User: The target is a DUF4440 domain-containing protein from Methylophilaceae.

Target sequence: MTNSDFNAVATQLNQAWDAAFNVKDHAQVVSFYDDEATVLPAGAGQVNGKDALLTFWQGAIASGIVDHKLELIHAEADGNLAFQRGHWSAAVVNAEGQRQSFSGNVHLLYRKQADGNWKLLSHIWN

Starting nanobody, numbered sequentially rather than by an antibody scheme: QVQLVESGGGLVQAGGSLRLSCAVSGRTSDNQPMGWFRQAPGKEREFVATINPLGGLTLYADSVKGRFTISRDTAKNMVFLQMNSLKIEDTALYYCAVSGPDGGRLSVSPGRYAYWGQGTQVTVSS

This is the structural model for those sequences.
């Protein structure tokens, strides 16, 4: 797969991930992850495996994170591994209804599955 | 049963710094925000800072923005408050708190916090 091909794939994966998160479907969000995935959140400990990921993303939605958006900067694939460098943004609505915006950098590592689909193996942001 | 123990208070000159620590023990969930509140003599308990247990998300009272930093050590189950550029009006009993189990959103309201420490005294002198 060429670099231009994976940029299109990563863009579609970003859109699907954002759509699932923004409709508050944490199970669908976790379906994008490899069984061996690790999430490395800013300022928190790492999250390993699908059971922990379900709890983590459910908690992120419950904390009031909304309007999540992943923006691709660059993506490449080589064999069965691929990565993206990107920018993320979101807002948080607190318990009193006040809104605050956040953004940062994100790196996503993908592994190709037996069915040809790509799943997130590593997900880190700052 | 959740228990909170604050430490690090004391007497400090205006312009100085202190770091408060809060050791959290017992069962909490990942969607229970943690925070610092303070109470000066003759005043109501007021919000200082709060942090999402998933890390990275913080809110501060306007009176402390730019001077105080809340942080968390997830591995040690500790919450910290770094207080710089201390003022006489920062004199208060400082409490660590954890939100109730049904609250995932950050909150500035003491009523959303179910578990409280005994407090640590901070006295700022001229």
């Amino acid at each position: 797969m060429t670099n231009s091909d994976f940029n299109a794939v990563a863009t579609q994966l970003n859109q699907a991930w954002d759509a699932a998160f923004n409709v508050k479907d944490h199970a669908q969000v976790v379906s994008f992850y490899d069984d061996e995935a690790t999430v490395l959140p800013a300022g928190a400990g790492q999250v390993n495996g699908k059971d922990a990921l379900l709890t983590f993303w459910q908690g992120a939605i419950a904390s009031g994170i909304v309007d999540h958006k992943l923006e691709l900067i660059h993506a490449e694939a080589d064999g069965n591994l691929a990565f993206q460098r990107g920018h993320w943004s979101a807002a948080v609505v607190n318990a009193e209804g006040q809104r605050q915006s956040f953004s940062g950098n994100v790196h996503l590592l993908y592994r190709k599955q037996a069915d040809g689909n790509w799943k997130l193996l590593s997900h880190i942001w700052n | 049963q959740v228990q909170l123990v604050e430490s690090g208070g004391g007497l400090v000159q205006a312009g100085g710094s202190l770091r408060l620590s809060c050791a959290v023990s017992g069962r909490t969930s990942d969607n229970q925000p943690m925070g610092w509140f303070r109470q000066a003599p003759g005043k109501e308990r007021e919000f200082v800072a709060t942090i999402n247990p998933l890390g990275g998300l913080t809110l501060y009272a306007d009176s402390v923005k730019g001077r105080f930093t809340i942080s968390r050590d997830t591995a040690k189950n500790m919450v910290f408050l770094q207080m710089n550029s201390l003022k006489i009006e920062d004199t208060a009993l400082y409490y660590c708190a954890v939100s109730g189990p049904d609250g995932g959103r950050l909150s500035v309201s003491p009523g959303r916090y179910a578990y409280w420490g005994q407090g640590t005294q901070v006295t700022v002198s001229s």

Model: All structures and binding changes here come from a model's prediction of each variant's interface, not from measurement.

User: The first step is Leu106Met with Val108Thr, in the binder's CDR3. What happens?

Model: The pair is computed to be favorable and becomes the template, the design that further swaps build on. Met106 keeps the backbone hydrogen bond to target Ala95. Thr108 keeps its backbone bond to target Glu96 and adds a side-chain bond where valine only packed, while binder Ser109 loses one. A hydroxyl suits that carboxylate, though neither swap is tested alone.

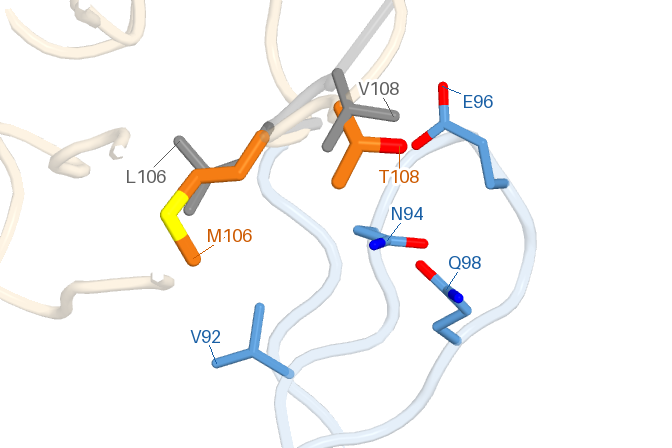
Leu106Met and Val108Thr near target Asn94 and Glu96, with old side chains gray, new ones orange and target residues blue. Throughout, dashed lines are the polar contacts of just the one model drawn; a bond that most other predictions lack is treated as absent in the text.

User: What about Gly104Leu with Arg105Gly?

Model: This is computed to be strongly unfavorable, with no reliable binding pose. In the template, Gly104 only grazes the target, but Arg105 lies against target Ser63, Gly64, Asn94 and Ala95. Removing that long side chain is a plausible cause, although the leucine may contribute.

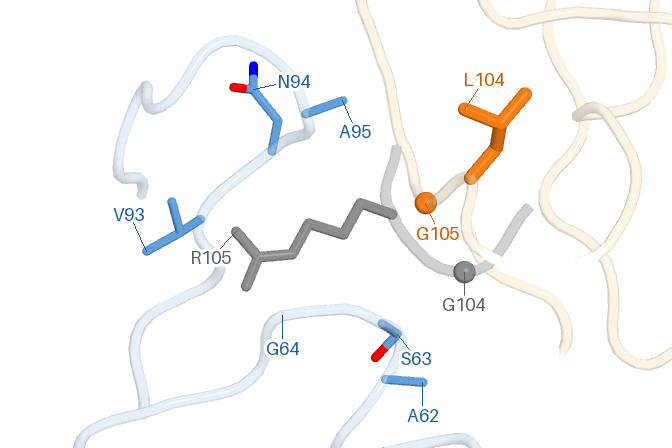
Gly104Leu and Arg105Gly overlaid on the template's pose, by target Ser63, Gly64 and Asn94.

User: And Asn31Thr in CDR1, with Arg112Lys in CDR3?

Model: The computed effect is neutral, so the template stays. Before and after, position 31 skims target Gly59 and position 112 skims target Ala95 and Glu96, so little seems to be at stake.

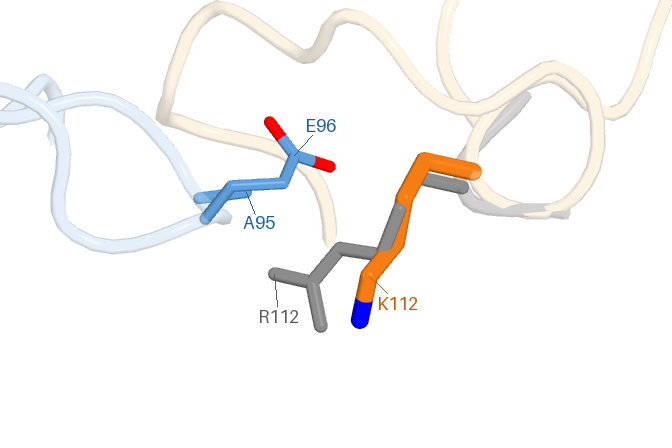
Arg112Lys beside target Ala95 and Glu96.

User: How does Arg105Tyr with Ser109Asn fare?

Model: It is computed to be highly unfavorable. The binder cannot be placed with confidence, leaving the new contacts unknown. A rigid ring may fit poorly where flexible Arg105 lay, or changing Ser109 may disturb its backbone hydrogen bond to target Glu96.

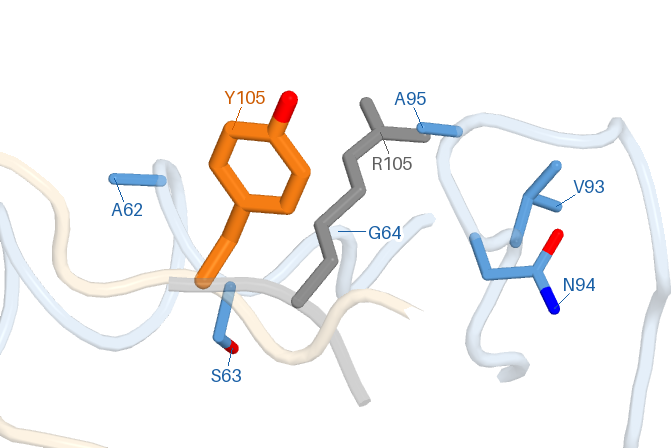
Arg105Tyr among target Ser63, Gly64, Asn94 and Ala95.

User: What does Thr58Gln do in CDR2?

Model: That swap is computed to be unfavorable. Threonine hardly reaches target Gln100 and Phe102, whereas glutamine hydrogen-bonds to the backbone of target Ala42. However, binder Asn52 loses its bond to target Ser63, and binder Leu54 leaves target Gly59. The new bond may come at the price of shifting the loop.

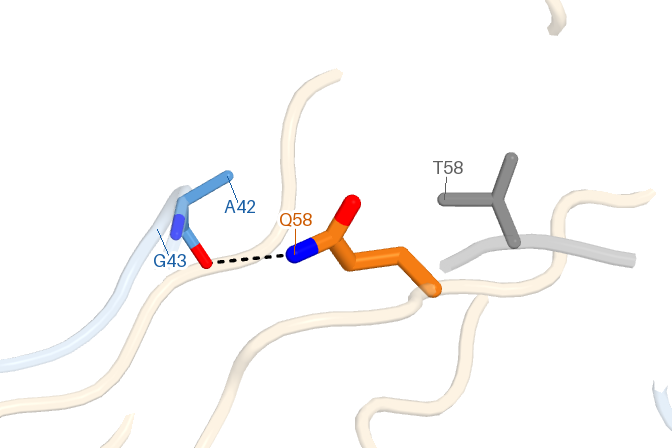
Thr58Gln next to target Ala42 and Gly43.

User: And Ser107Lys, back in CDR3?

Model: Lysine is computed to be unfavorable. Serine hydrogen-bonds to target Glu96, which lysine merely brushes despite its opposite charge. Binder Arg105 also loses its packing against target Ser63 and Gly64, and added CDR2 contacts do not compensate. A short, well-placed hydroxyl seems to matter more here than charge.

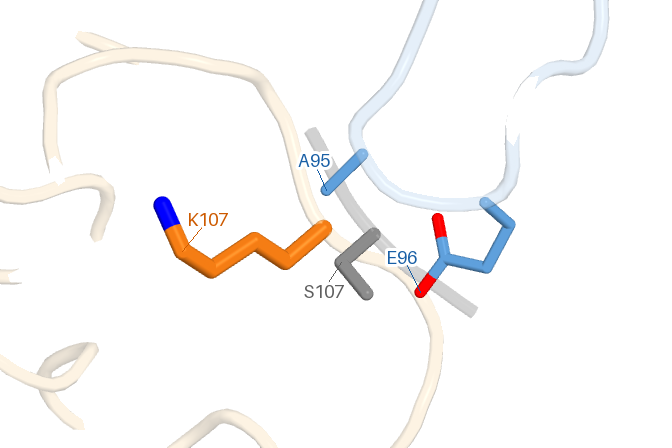
Ser107Lys near target Ala95 and Glu96.

User: What if Arg105Tyr comes with Met106Ala?

Model: The combination is computed to be very unfavorable, and no dependable pose emerges. Met106 bonds to target Ala95 through its backbone, which alanine could also do in principle. Suspicion therefore falls on losing the Arg105 packing, though this step cannot separate the two.

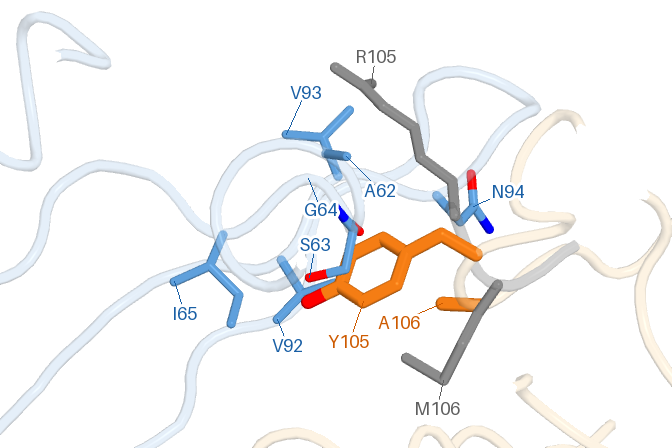
Arg105Tyr and Met106Ala superimposed on the template's pose, near target Ser63, Gly64 and Asn94.

User: What comes of Gly55Val in CDR2?

Model: It is computed to be favorable, and Val55 joins the template. Glycine has only glancing contact with target Ala42, while valine nestles against target Phe56, Ala60 and Ile65. Binder Arg112 also settles onto target Ala95. This lone swap earns the credit, probably by covering a hydrophobic patch that glycine leaves open.

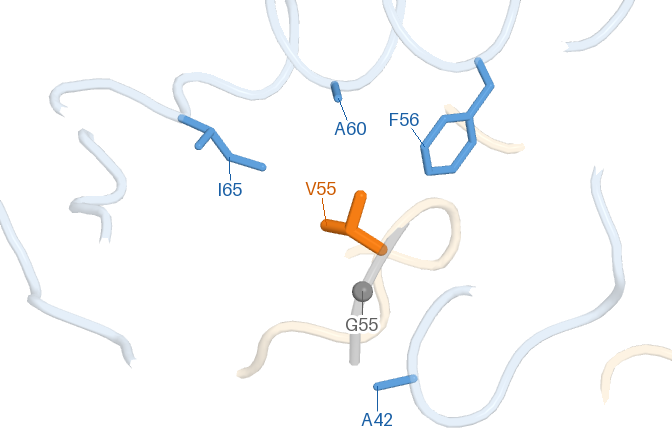
Gly55Val with target Ala42, Phe56, Ala60 and Ile65.

User: How about Arg105Val on that template?

Model: Valine here is computed to be unfavorable. It still meets target Ser63, Asn94 and Ala95, but loses Gly64 and the hydrogen bond that arginine now makes to the target's Val93 backbone. This suggests that arginine's reach and polar tip both count.

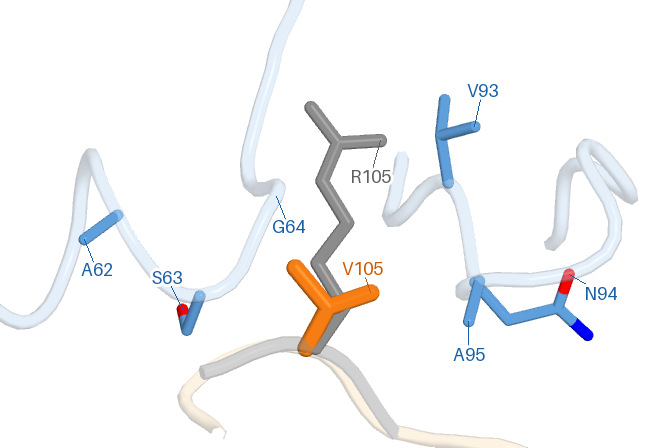
Arg105Val near target Gly64, Val93 and Asn94.

User: And Leu54Phe with Leu59Ile, both in CDR2?

Model: Together they are computed to be strongly unfavorable. Phe54 retains leucine's contacts with target Phe56 and Gly59 and adds Ala60, while Ile59 loses the packing against target Gln100. The ring may be too bulky against this helix, or the branched isoleucine may fall short.

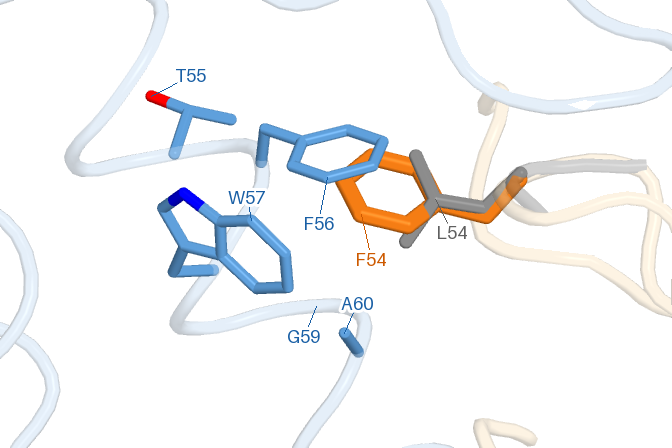
Leu54Phe beside target Phe56, Gly59 and Ala60.

User: What about Leu54Tyr with Ser109Ile?

Model: This step is computed to be unfavorable. Tyr54 spreads onto target Ala60 and Ser63, and binder Val55 trades target Phe56 for Trp125. Ile109 rests against target Glu96 without serine's backbone hydrogen bond. Either the altered valine packing or the missing bond could outweigh the added contact.

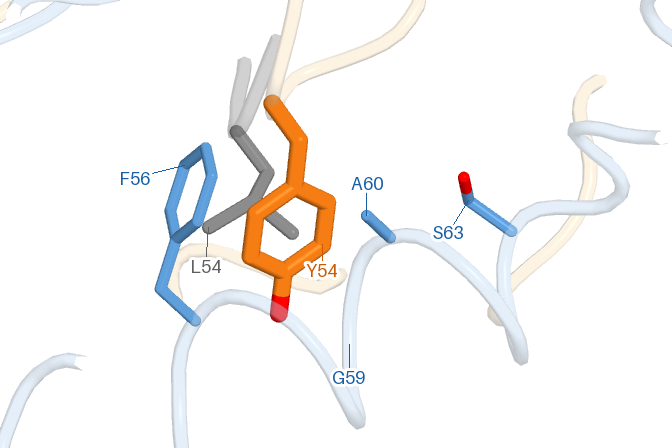
Leu54Tyr by target Phe56, Gly59, Ala60 and Ser63.

User: How do Val55Ile and Arg105Tyr do together?

Model: They are computed to be unfavorable by a wide margin. Ile55 keeps target Ile65 but loses Phe56 and Ala60. Tyr105 gains target Ala62 but gives up Asn94 and the Val93 hydrogen bond, and binder Arg112 slips off target Ala95. Both positions appear to fit less well, so neither takes sole blame.

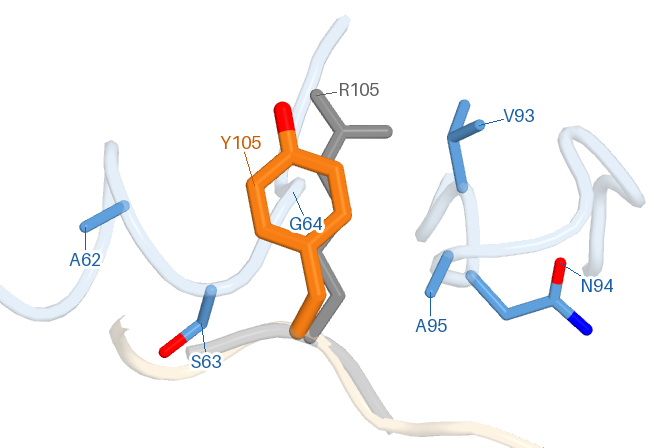
Arg105Tyr with target Ala62, Val93, Asn94 and Ala95.

User: And Leu54Phe paired with Leu59Val?

Model: The result is computed to be highly unfavorable. Phe54 adds target Ala60 and Ser63, but binder Val55 loses target Phe56, binder Leu57 loses target Ile65, and the shorter Val59 scarcely reaches target Gln100. The ring may gain contact at its neighbors' expense, though it is never tested alone.

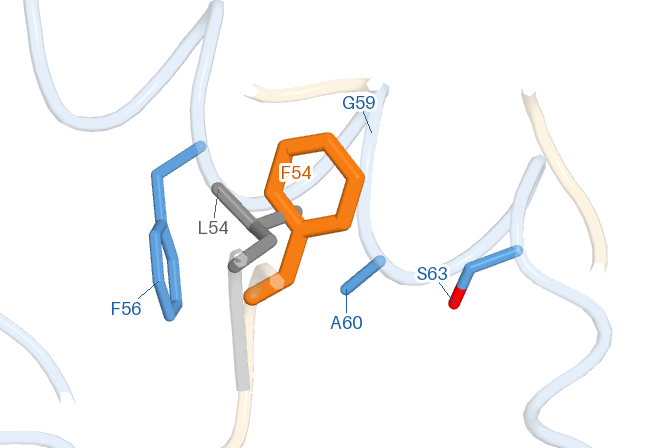
Leu54Phe near target Phe56, Gly59, Ala60 and Ser63.

User: What happens with Leu57Asp in CDR2 and Gly104Asn in CDR3?

Model: Computed binding is about unchanged, and the template is kept. Asp57 touches target Val92 in place of Ile65 and Phe102. Meanwhile, Asn104 packs against target Ala62, and the backbone of binder Thr58 bonds to target Gln100. Those gains may offset the lost hydrophobic contact.

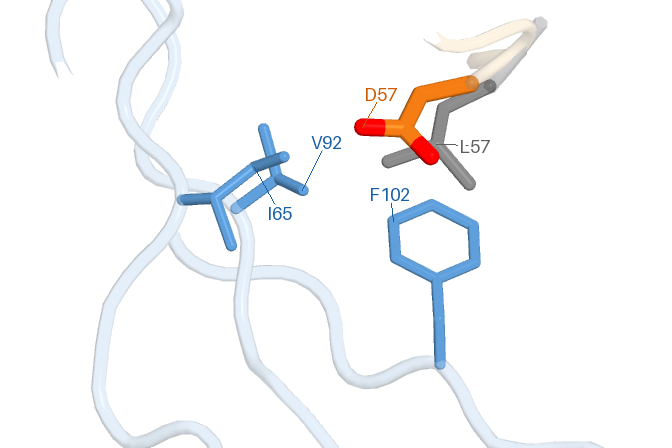
Leu57Asp among target Ile65, Val92 and Phe102.

User: And Gly103Gln with Gly104Arg?

Model: These swaps are computed to be favorable, and both enter the template. Gln103 lightly touches target Ala95, where glycine had no stable contact, and Arg104 rests on target Ala62, which glycine only grazed. The packing may help, as may stiffening the loop by replacing two glycines, but each swap's share is unknown.

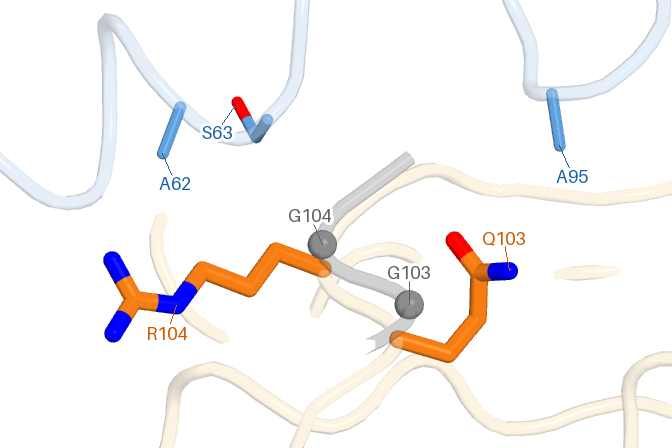
Gly103Gln and Gly104Arg near target Ala62, Ser63 and Ala95.

User: What about Arg112Lys with Ala114Leu, in CDR3?

Model: The pair is computed to be neutral and is not carried forward. Lysine lies against target Ala95 as arginine does, and position 114 makes no lasting target contact with either side chain.

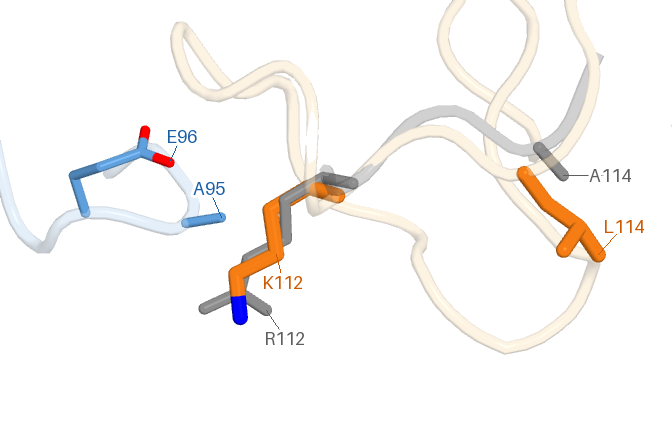
Arg112Lys and Ala114Leu, shown with target Ala95 and Glu96.

User: And Asn31Asp with Thr108Ile?

Model: Predicted binding stays about level, so the template stands. Asp31 loses a faint contact with target Gly59. Ile108 keeps the backbone bond to target Glu96 and replaces the side-chain bond with packing, which suggests that threonine's hydroxyl is dispensable.

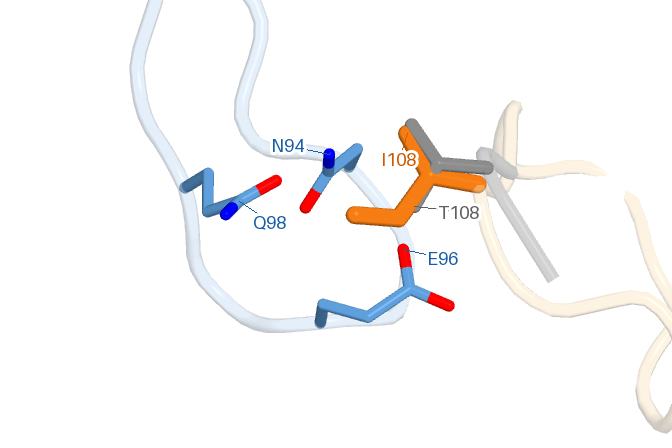
Thr108Ile beside target Asn94, Glu96 and Gln98.

User: Which design comes out best overall?

Model: The template carrying Gly55Val, Gly103Gln, Gly104Arg, Leu106Met and Val108Thr is computed to be far more favorable than the start, with a confidently predicted interface.

Its sequence: QVQLVESGGGLVQAGGSLRLSCAVSGRTSDNQPMGWFRQAPGKEREFVATINPLVGLTLYADSVKGRFTISRDTAKNMVFLQMNSLKIEDTALYYCAVSGPDQRRMSTSPGRYAYWGQGTQVTVSS

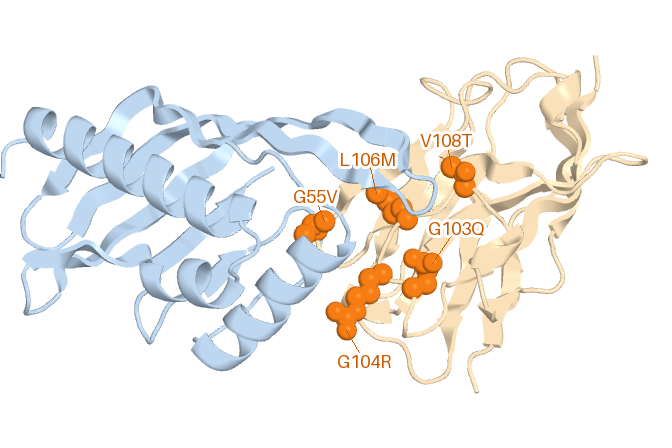
The whole final complex, with the target pale blue, the binder pale orange and side chains that differ from the start as orange spheres.

User: So what does this target want from a binder?

Model: In CDR2, the predictions favor moderately sized aliphatic side chains: Leu54 and Val55 around target Phe56, Ala60 and Ile65, and Leu59 reaching target Gln100. Binder Asn52 adds a hydrogen bond to target Ser63. Leu57 covers target Ile65, Val92 and Phe102, though aspartate is tolerated there alongside Asn104.

In CDR3, they favor Arg105 bridging target Ser63 and Gly64 to the Val93 to Ala95 stretch, a small hydrogen-bond donor at 107 for target Glu96, and backbone bonds from 106 and 108 to target Ala95 and Glu96. Gln103 and Arg104 are favored as a pair, while binder positions 31, 108, 112 and 114 appear tolerant.

They argue against replacing Arg105, or putting lysine at 107 or glutamine at 58. Less certainly, since these swaps come only in pairs, they also discourage aromatic rings at 54 and isoleucine or valine at 59.